Antibody Fv design against a HicA family toxin

The target is the HicA family addiction module toxin from Caldithrix sp. RBG_13_44_9.

Target sequence: MSGRATIDLKVVRKKLRKLGFEEFKGAKHEKWKHPDGRIVMLSRGNQDVGPTLLKSICSQAIIDVHTFLKT

Starting Fv, numbered sequentially along each chain: VH: QVQLQESGGGLVQPRGSLKLSCAASGFDFSNSFMNWVRQAPGKGLEWVARISAKNQNYATYYADSVRDRFTISRDDSQSMLYLQMNNLKTEDTGIYYCVRLDVSGAFDYWGQGTTLTVSS VL: DIQLTQSPSSLAVSAGEKVTMNCKSSQNLSYSKHGNNFIAWYRQKPGQSPKLLIYWASERYSGVPDRFTGSGSGTDFTLTISSVQAEDLAVYYCKQITLNPTFGGGTKLEIK

Predicted structure:
């Protein structure tokens, strides 16, 4: 895996669902909640997720980037 | 190489207080949810408390049996987890485990435990 | 709170035999659209801390031998040990995955 990949936001959403997150409705910002209390906030402004945003998403999901990408 | 080491257990009278500690190493502590789980002598496992990671604003959660008596806290600079226990009851007696939450939501690493005895 | 009821409470078998134990949940644990069942299984050998065996009902944790298999969905879950070894003498616990996790009462496995 090269270090500067981008990923479609739709793929990020699918991976979050596989990990057990569900979208929480009603907020201005896209919020994903896990039954164990983890919360991931997504920006609605980007279609592609670059390395910096991907790192932030994985930190919130409490998963390393390599494991997330292989999910 | 993940290590969790509890300490601070002992013998305490009812209504007493005690603070447990857990030293963590071998992983990114500040980005991990941490838990305390206890086990009364000869009995099953009971989850006690959870504290979330820094990026989740250190939210805390408690079992009903310990709410308002126990306080979970952490010091990320020292990689330490704590459990302050007040107004102790005999039913709080047991082994207390420091436990890490895995990405799956399961408990993947457990310390060896520290023993609390609450006896009059 | 979600209650988990494990059965049997104890059993004894000979080495090499197949063992099945059950965990029943008071609530459906399949609350992801992808069908994940939010339950885990732990083994606690005498005098030791619990160790994770199975997560999401059927996924083997890293390093767990193939003889351990998790199955079930919804409210009924099973841990199977296909050929029991002497080191499998332990108490086995199921646990549901939420902000207020609860454990089953355990199944004690003895080896004759």

All structures and all effects of sequence changes described here are computed predictions, not measurements.

Round 1. VH Val103 to Tyr. This CDR-H3 valine packs against target Ile63 and hydrogen bonds through its backbone to Arg38. Predicted affinity rises sharply, and the variant becomes the parent sequence. Tyrosine keeps both contacts and also reaches the target's helical residues Leu19 and Thr67. Its long ring probably covers a largely nonpolar patch that valine cannot span.

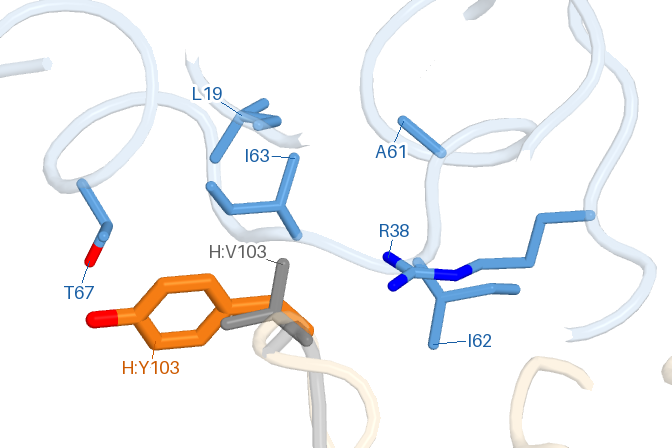
VH Val103 to Tyr, with the old side chain in gray, the new one in orange and target residues, including Leu19, Arg38, Ile63 and Thr67, in blue. The close-ups each come from a single predicted structure, whose polar contacts are dashed; a bond that most other predictions lack is treated as absent in the text.

Round 2. VL Tyr31 to Phe. In CDR-L1, the tyrosine rests on Pro35 in a target loop. The modelled interaction is essentially unchanged, so tyrosine stays. Phenylalanine meets the same proline, suggesting that the ring supplies this contact and the hydroxyl adds little.

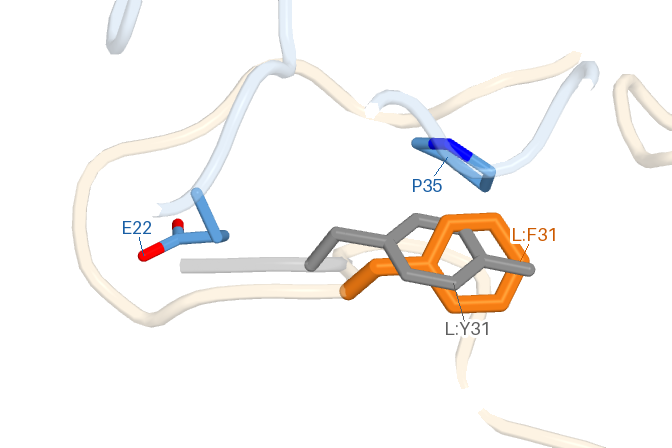
VL Tyr31 to Phe, with target Glu22 and Pro35.

Round 3. VL Leu99 to Ala. This CDR-L3 leucine lies against target Asp36 and Gly37 and shares a backbone-to-backbone hydrogen bond with Pro35. The variant ranks level with the parent sequence and is not adopted. Alanine loses the packing but keeps the hydrogen bond, so the main chain may matter more here than the side chain.

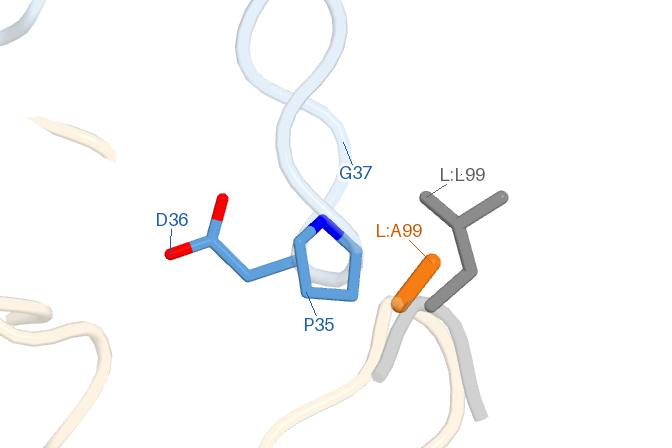
VL Leu99 to Ala, beside target Pro35, Asp36 and Gly37.

Round 4. VH Gln56 to Tyr. From CDR-H2, the glutamine hydrogen bonds to the backbone of target Ile39 and Gln60. Predicted affinity holds steady, and glutamine remains. Tyrosine preserves those bonds and packs on Arg38 and Ile62, while VL Phe38 picks up target His34. However, VH Phe33 loses target Gly37 and VH Leu101 loses target Asp36, so gains and losses may cancel.

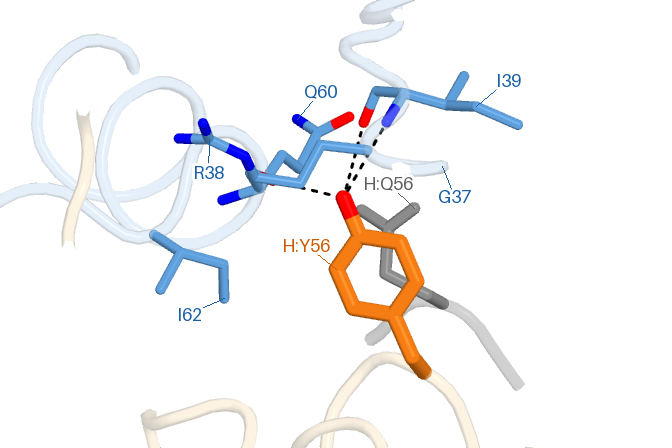
VH Gln56 to Tyr, with target Arg38, Ile39, Gln60 and Ile62.

Round 5. VH Gly105 to Ser. This CDR-H3 glycine only grazes target Asp36 and Arg38. The variant is expected to be a stronger binder and becomes the parent sequence. Serine packs against Asp36 and hydrogen bonds to it, and VH Gln56 now also leans on Arg38. A small hydroxyl side chain probably suits this spot by giving the aspartate a partner without crowding it.

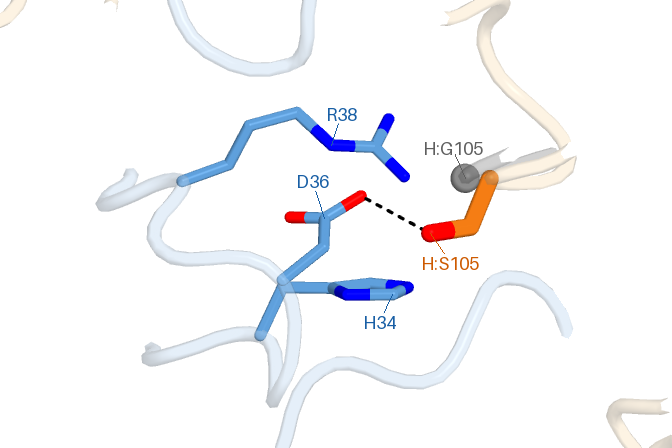
VH Gly105 to Ser, with target His34, Asp36 and Arg38.

Round 6. VL His34 to Tyr. The CDR-L1 histidine has only marginal contact with target Lys18. The replacement is expected neither to help nor to hurt, and is dropped. Tyrosine merely brushes Arg17 and Lys18, so the larger ring seems to find little to pack against.

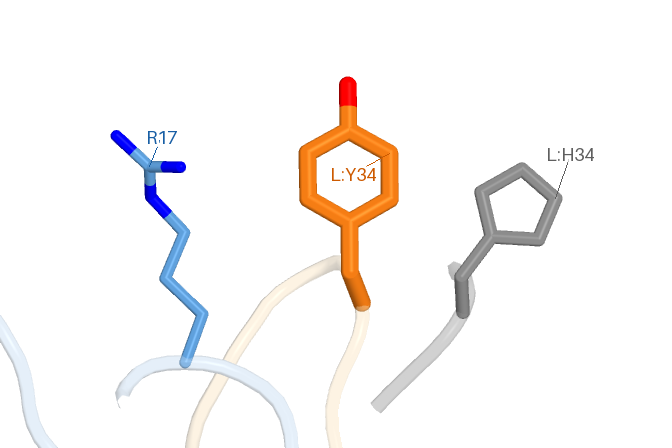
VL His34 to Tyr, near target Arg17.

Round 7. VL Ser32 to Gly. This CDR-L1 serine has no consistent contact with the target. The ranking hardly moves, and serine is retained. The glycine backbone forms a hydrogen bond to target Glu22, but any benefit may be offset by a more flexible loop.

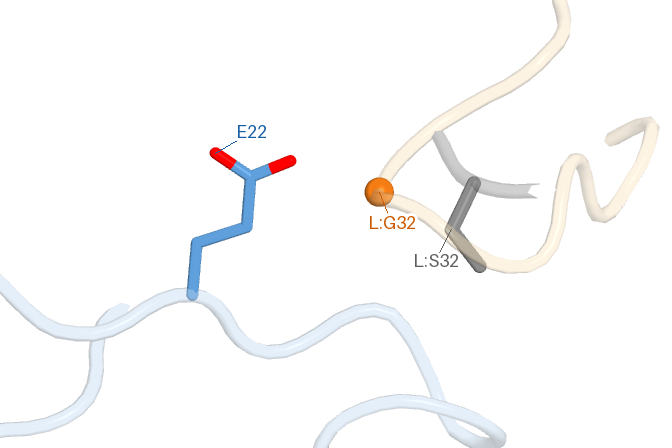
VL Ser32 to Gly, near target Glu22.

Round 8. VH Ser105 to Phe. The serine sits against target Asp36 and hydrogen bonds to it. The modelled interaction gets much weaker, and the replacement is discarded. No reliable binding arrangement emerges, so new contacts cannot be assigned. Phenylalanine cannot supply the side-chain hydrogen bond, and since glycine is also far preferable here, the ring is probably too bulky.

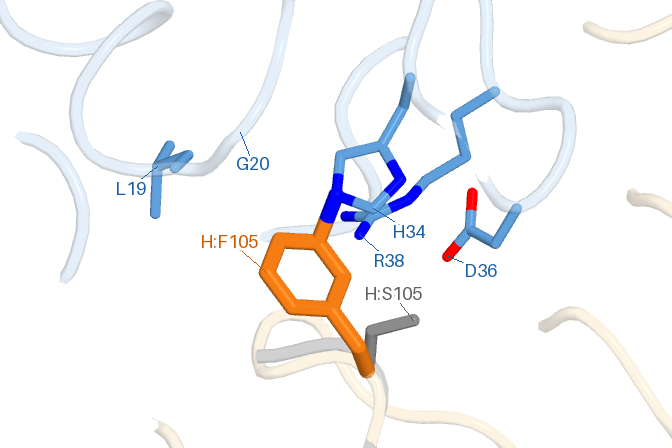
VH Ser105 to Phe, with target Leu19, His34, Asp36 and Arg38.

Round 9. VH Tyr103 to Ile. The tyrosine spans target Leu19, Ile63 and Thr67, with its backbone bonded to Arg38. Predicted affinity falls steeply, so tyrosine stays. Isoleucine keeps the backbone bond and Ile63 but loses Leu19 and Thr67, and a new hydrogen bond from VH Ser105 to Arg38 does not compensate. Hydrophobicity without reach appears insufficient.

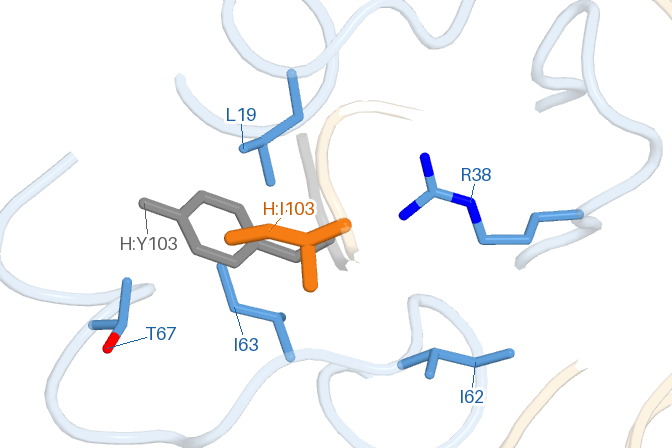
VH Tyr103 to Ile, with target Leu19, Arg38, Ile63 and Thr67.

Round 10. VH Leu101 to Phe. This CDR-H3 leucine packs against target Asp36. The replacement is expected to hurt and is not carried forward. Phenylalanine still touches Asp36 and VH Ser105 gains a hydrogen bond to Arg38, but VH Phe33 loses its contact with Gly37. The larger ring may disturb the fit around this target loop.

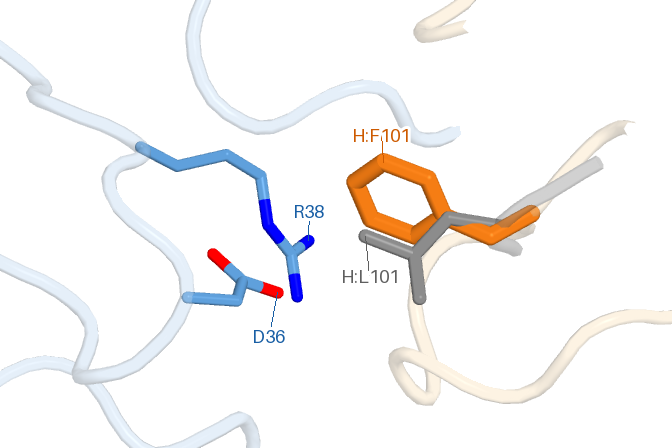
VH Leu101 to Phe, with target Asp36 and Arg38.

Round 11. VH Tyr103 to Val. This restores the starting residue, now alongside VH Ser105, in place of the ring that covers target Leu19, Ile63 and Thr67. The variant ranks far worse and is set aside. Valine retains only Ile63 and the backbone bond to Arg38. Hydrogen bonds appear from VH Ser105 to Arg38 and from VL Ser32 to the backbone of target Arg17, but they apparently cannot replace the lost packing.

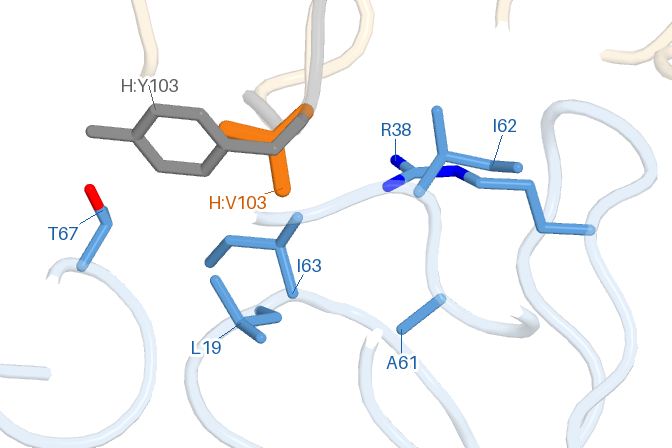
VH Tyr103 to Val, with target Leu19, Arg38, Ile63 and Thr67.

Round 12. VL Thr98 to Asn. In CDR-L3, the threonine lightly touches target Pro35 and Asp36. Predicted affinity is about the same, and the parent sequence stands. Asparagine is just as loosely engaged, which may explain the tolerance. Added packing of VH Asn31 on target Ser59 and VL His34 on target Arg17 brings no evident benefit.

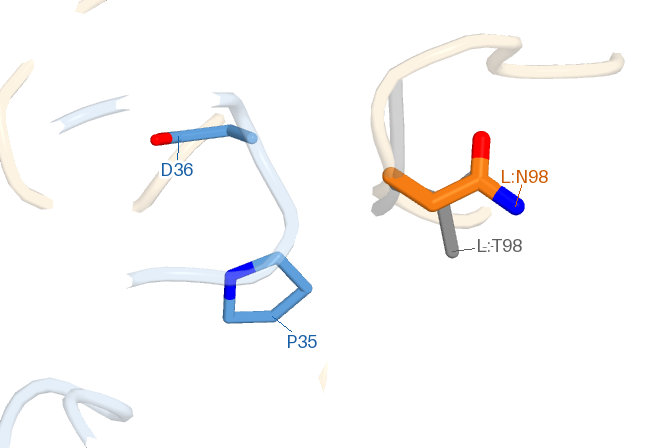
VL Thr98 to Asn, near target Pro35 and Asp36.

Round 13. VH Ser32 to Asn. This CDR-H1 serine makes glancing contact with target Ile62. The modelled interaction is neither stronger nor weaker, so serine remains. Asparagine also just skims Ile62, whose nonpolar side chain offers no hydrogen-bonding partner to either residue.

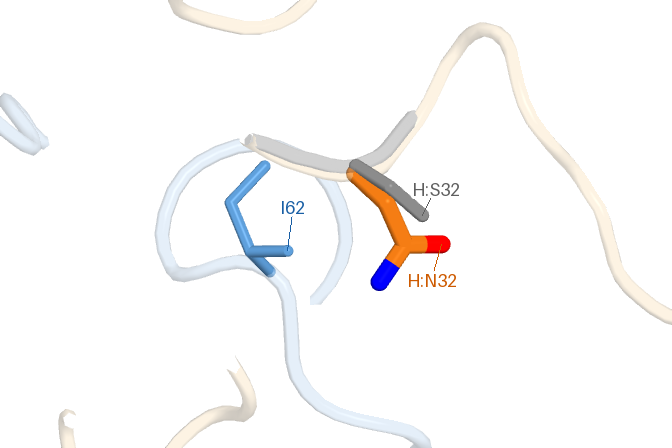
VH Ser32 to Asn, near target Ile62.

Round 14. VH Gln56 to Tyr. The replacement is now made with VH Ser105 present, where glutamine packs on target Arg38 as well as bonding to the backbone of Ile39 and Gln60. Again the variant ranks about equal and is not kept. Tyrosine maintains these contacts and adds Ile62, while VH Phe33 once more loses Gly37. This looks like another even trade.

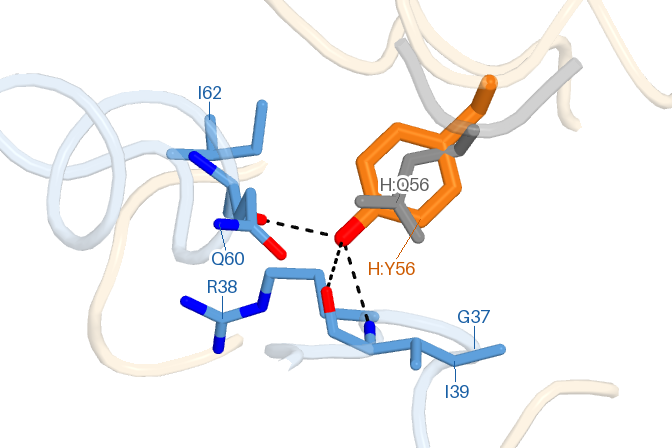
VH Gln56 to Tyr, with target Gly37, Arg38, Ile39, Gln60 and Ile62.

Round 15. VH Asp102 to Ser. The CDR-H3 aspartate is only in slight contact with target Arg38. Predicted affinity shows no real change, and aspartate stays. Serine is similarly peripheral, while VH Ser105 gains a hydrogen bond to Arg38. Despite their opposite charges, the aspartate and arginine do not seem to form an important pair.

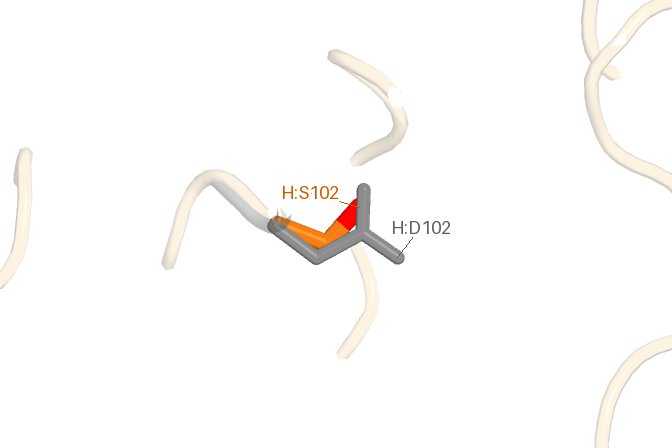
VH Asp102 to Ser, with no target residue close enough to be drawn.

Round 16. VH Tyr103 to Thr. The tyrosine packs on target Leu19, Ile63 and Thr67 and bonds to Arg38 through its backbone. A weaker binder is expected, and tyrosine is retained. Like valine and isoleucine, threonine keeps Ile63 and the backbone bond but misses Leu19 and Thr67, again pointing to insufficient reach. The contacts do not explain why its penalty is milder.

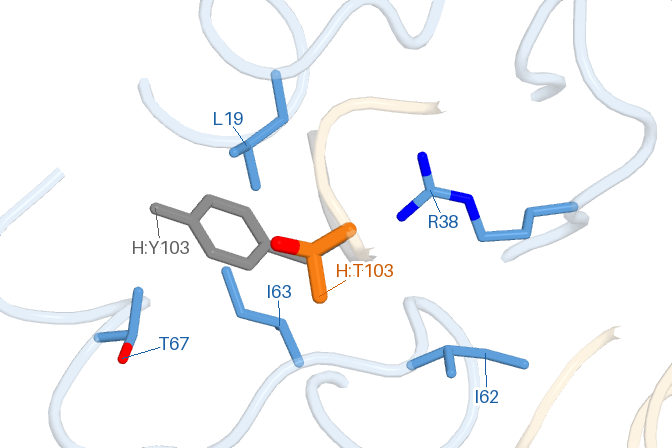
VH Tyr103 to Thr, with target Leu19, Arg38, Ile63 and Thr67.

Round 17. VL Asn36 to Arg. This CDR-L1 asparagine hydrogen bonds to the backbone of target Lys18. The modelled interaction stays much as it is, and the replacement is not adopted. Arginine makes the same bond, so either donor seems adequate. VH Ser105 also bonds to target Arg38 and VL His34 packs on target Arg17, without apparent gain.

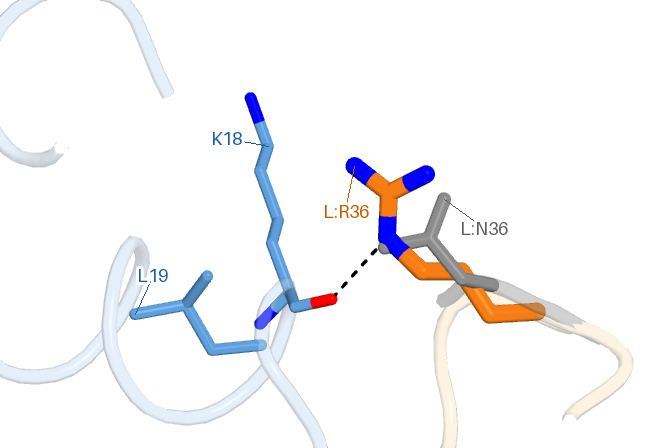
VL Asn36 to Arg, with target Lys18 and Leu19.

The best design carries VH Val103 to Tyr and VH Gly105 to Ser, with VL unchanged. It ranks far better than the starting Fv, although its predicted interface is only moderately confident.

Final sequence: VH: QVQLQESGGGLVQPRGSLKLSCAASGFDFSNSFMNWVRQAPGKGLEWVARISAKNQNYATYYADSVRDRFTISRDDSQSMLYLQMNNLKTEDTGIYYCVRLDYSSAFDYWGQGTTLTVSS VL: DIQLTQSPSSLAVSAGEKVTMNCKSSQNLSYSKHGNNFIAWYRQKPGQSPKLLIYWASERYSGVPDRFTGSGSGTDFTLTISSVQAEDLAVYYCKQITLNPTFGGGTKLEIK

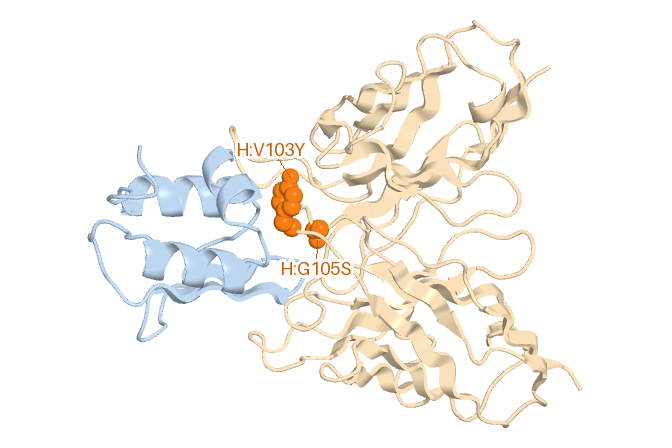
The final complex, with the target in pale blue, the Fv in pale orange and the side chains that differ from the start as orange spheres.

Against this target, the predictions favor a CDR-H3 that combines a far-reaching ring with a small polar neighbor. At VH 103 they favor tyrosine, which covers target Leu19, Ile63 and Thr67 while its backbone bonds to Arg38. At VH 105 they favor serine, paired with target Asp36, and at VH 101 they prefer leucine to phenylalanine against the same aspartate.

Around this core, the modelled interface rests on aromatic packing by VH Phe33 on target Gly37, Arg38 and Ile62, by VL Phe38 on Leu19 and Gly20, and by VL Trp56 on Leu19. VH Arg50 hydrogen bonds to target Asp36, and VH Asn55 to target Ser59. None of these positions is varied, so their preferences are unknown. There is some latitude where a replacement preserves the existing contact: a ring at VL 31, a hydrogen-bond donor at VH 56 and VL 36, and the backbone bond at VL 99. Replacements at the loosely engaged edges change little. The predictions argue against short, beta-branched side chains at VH 103 and against a bulky ring at VH 101 or, especially, VH 105.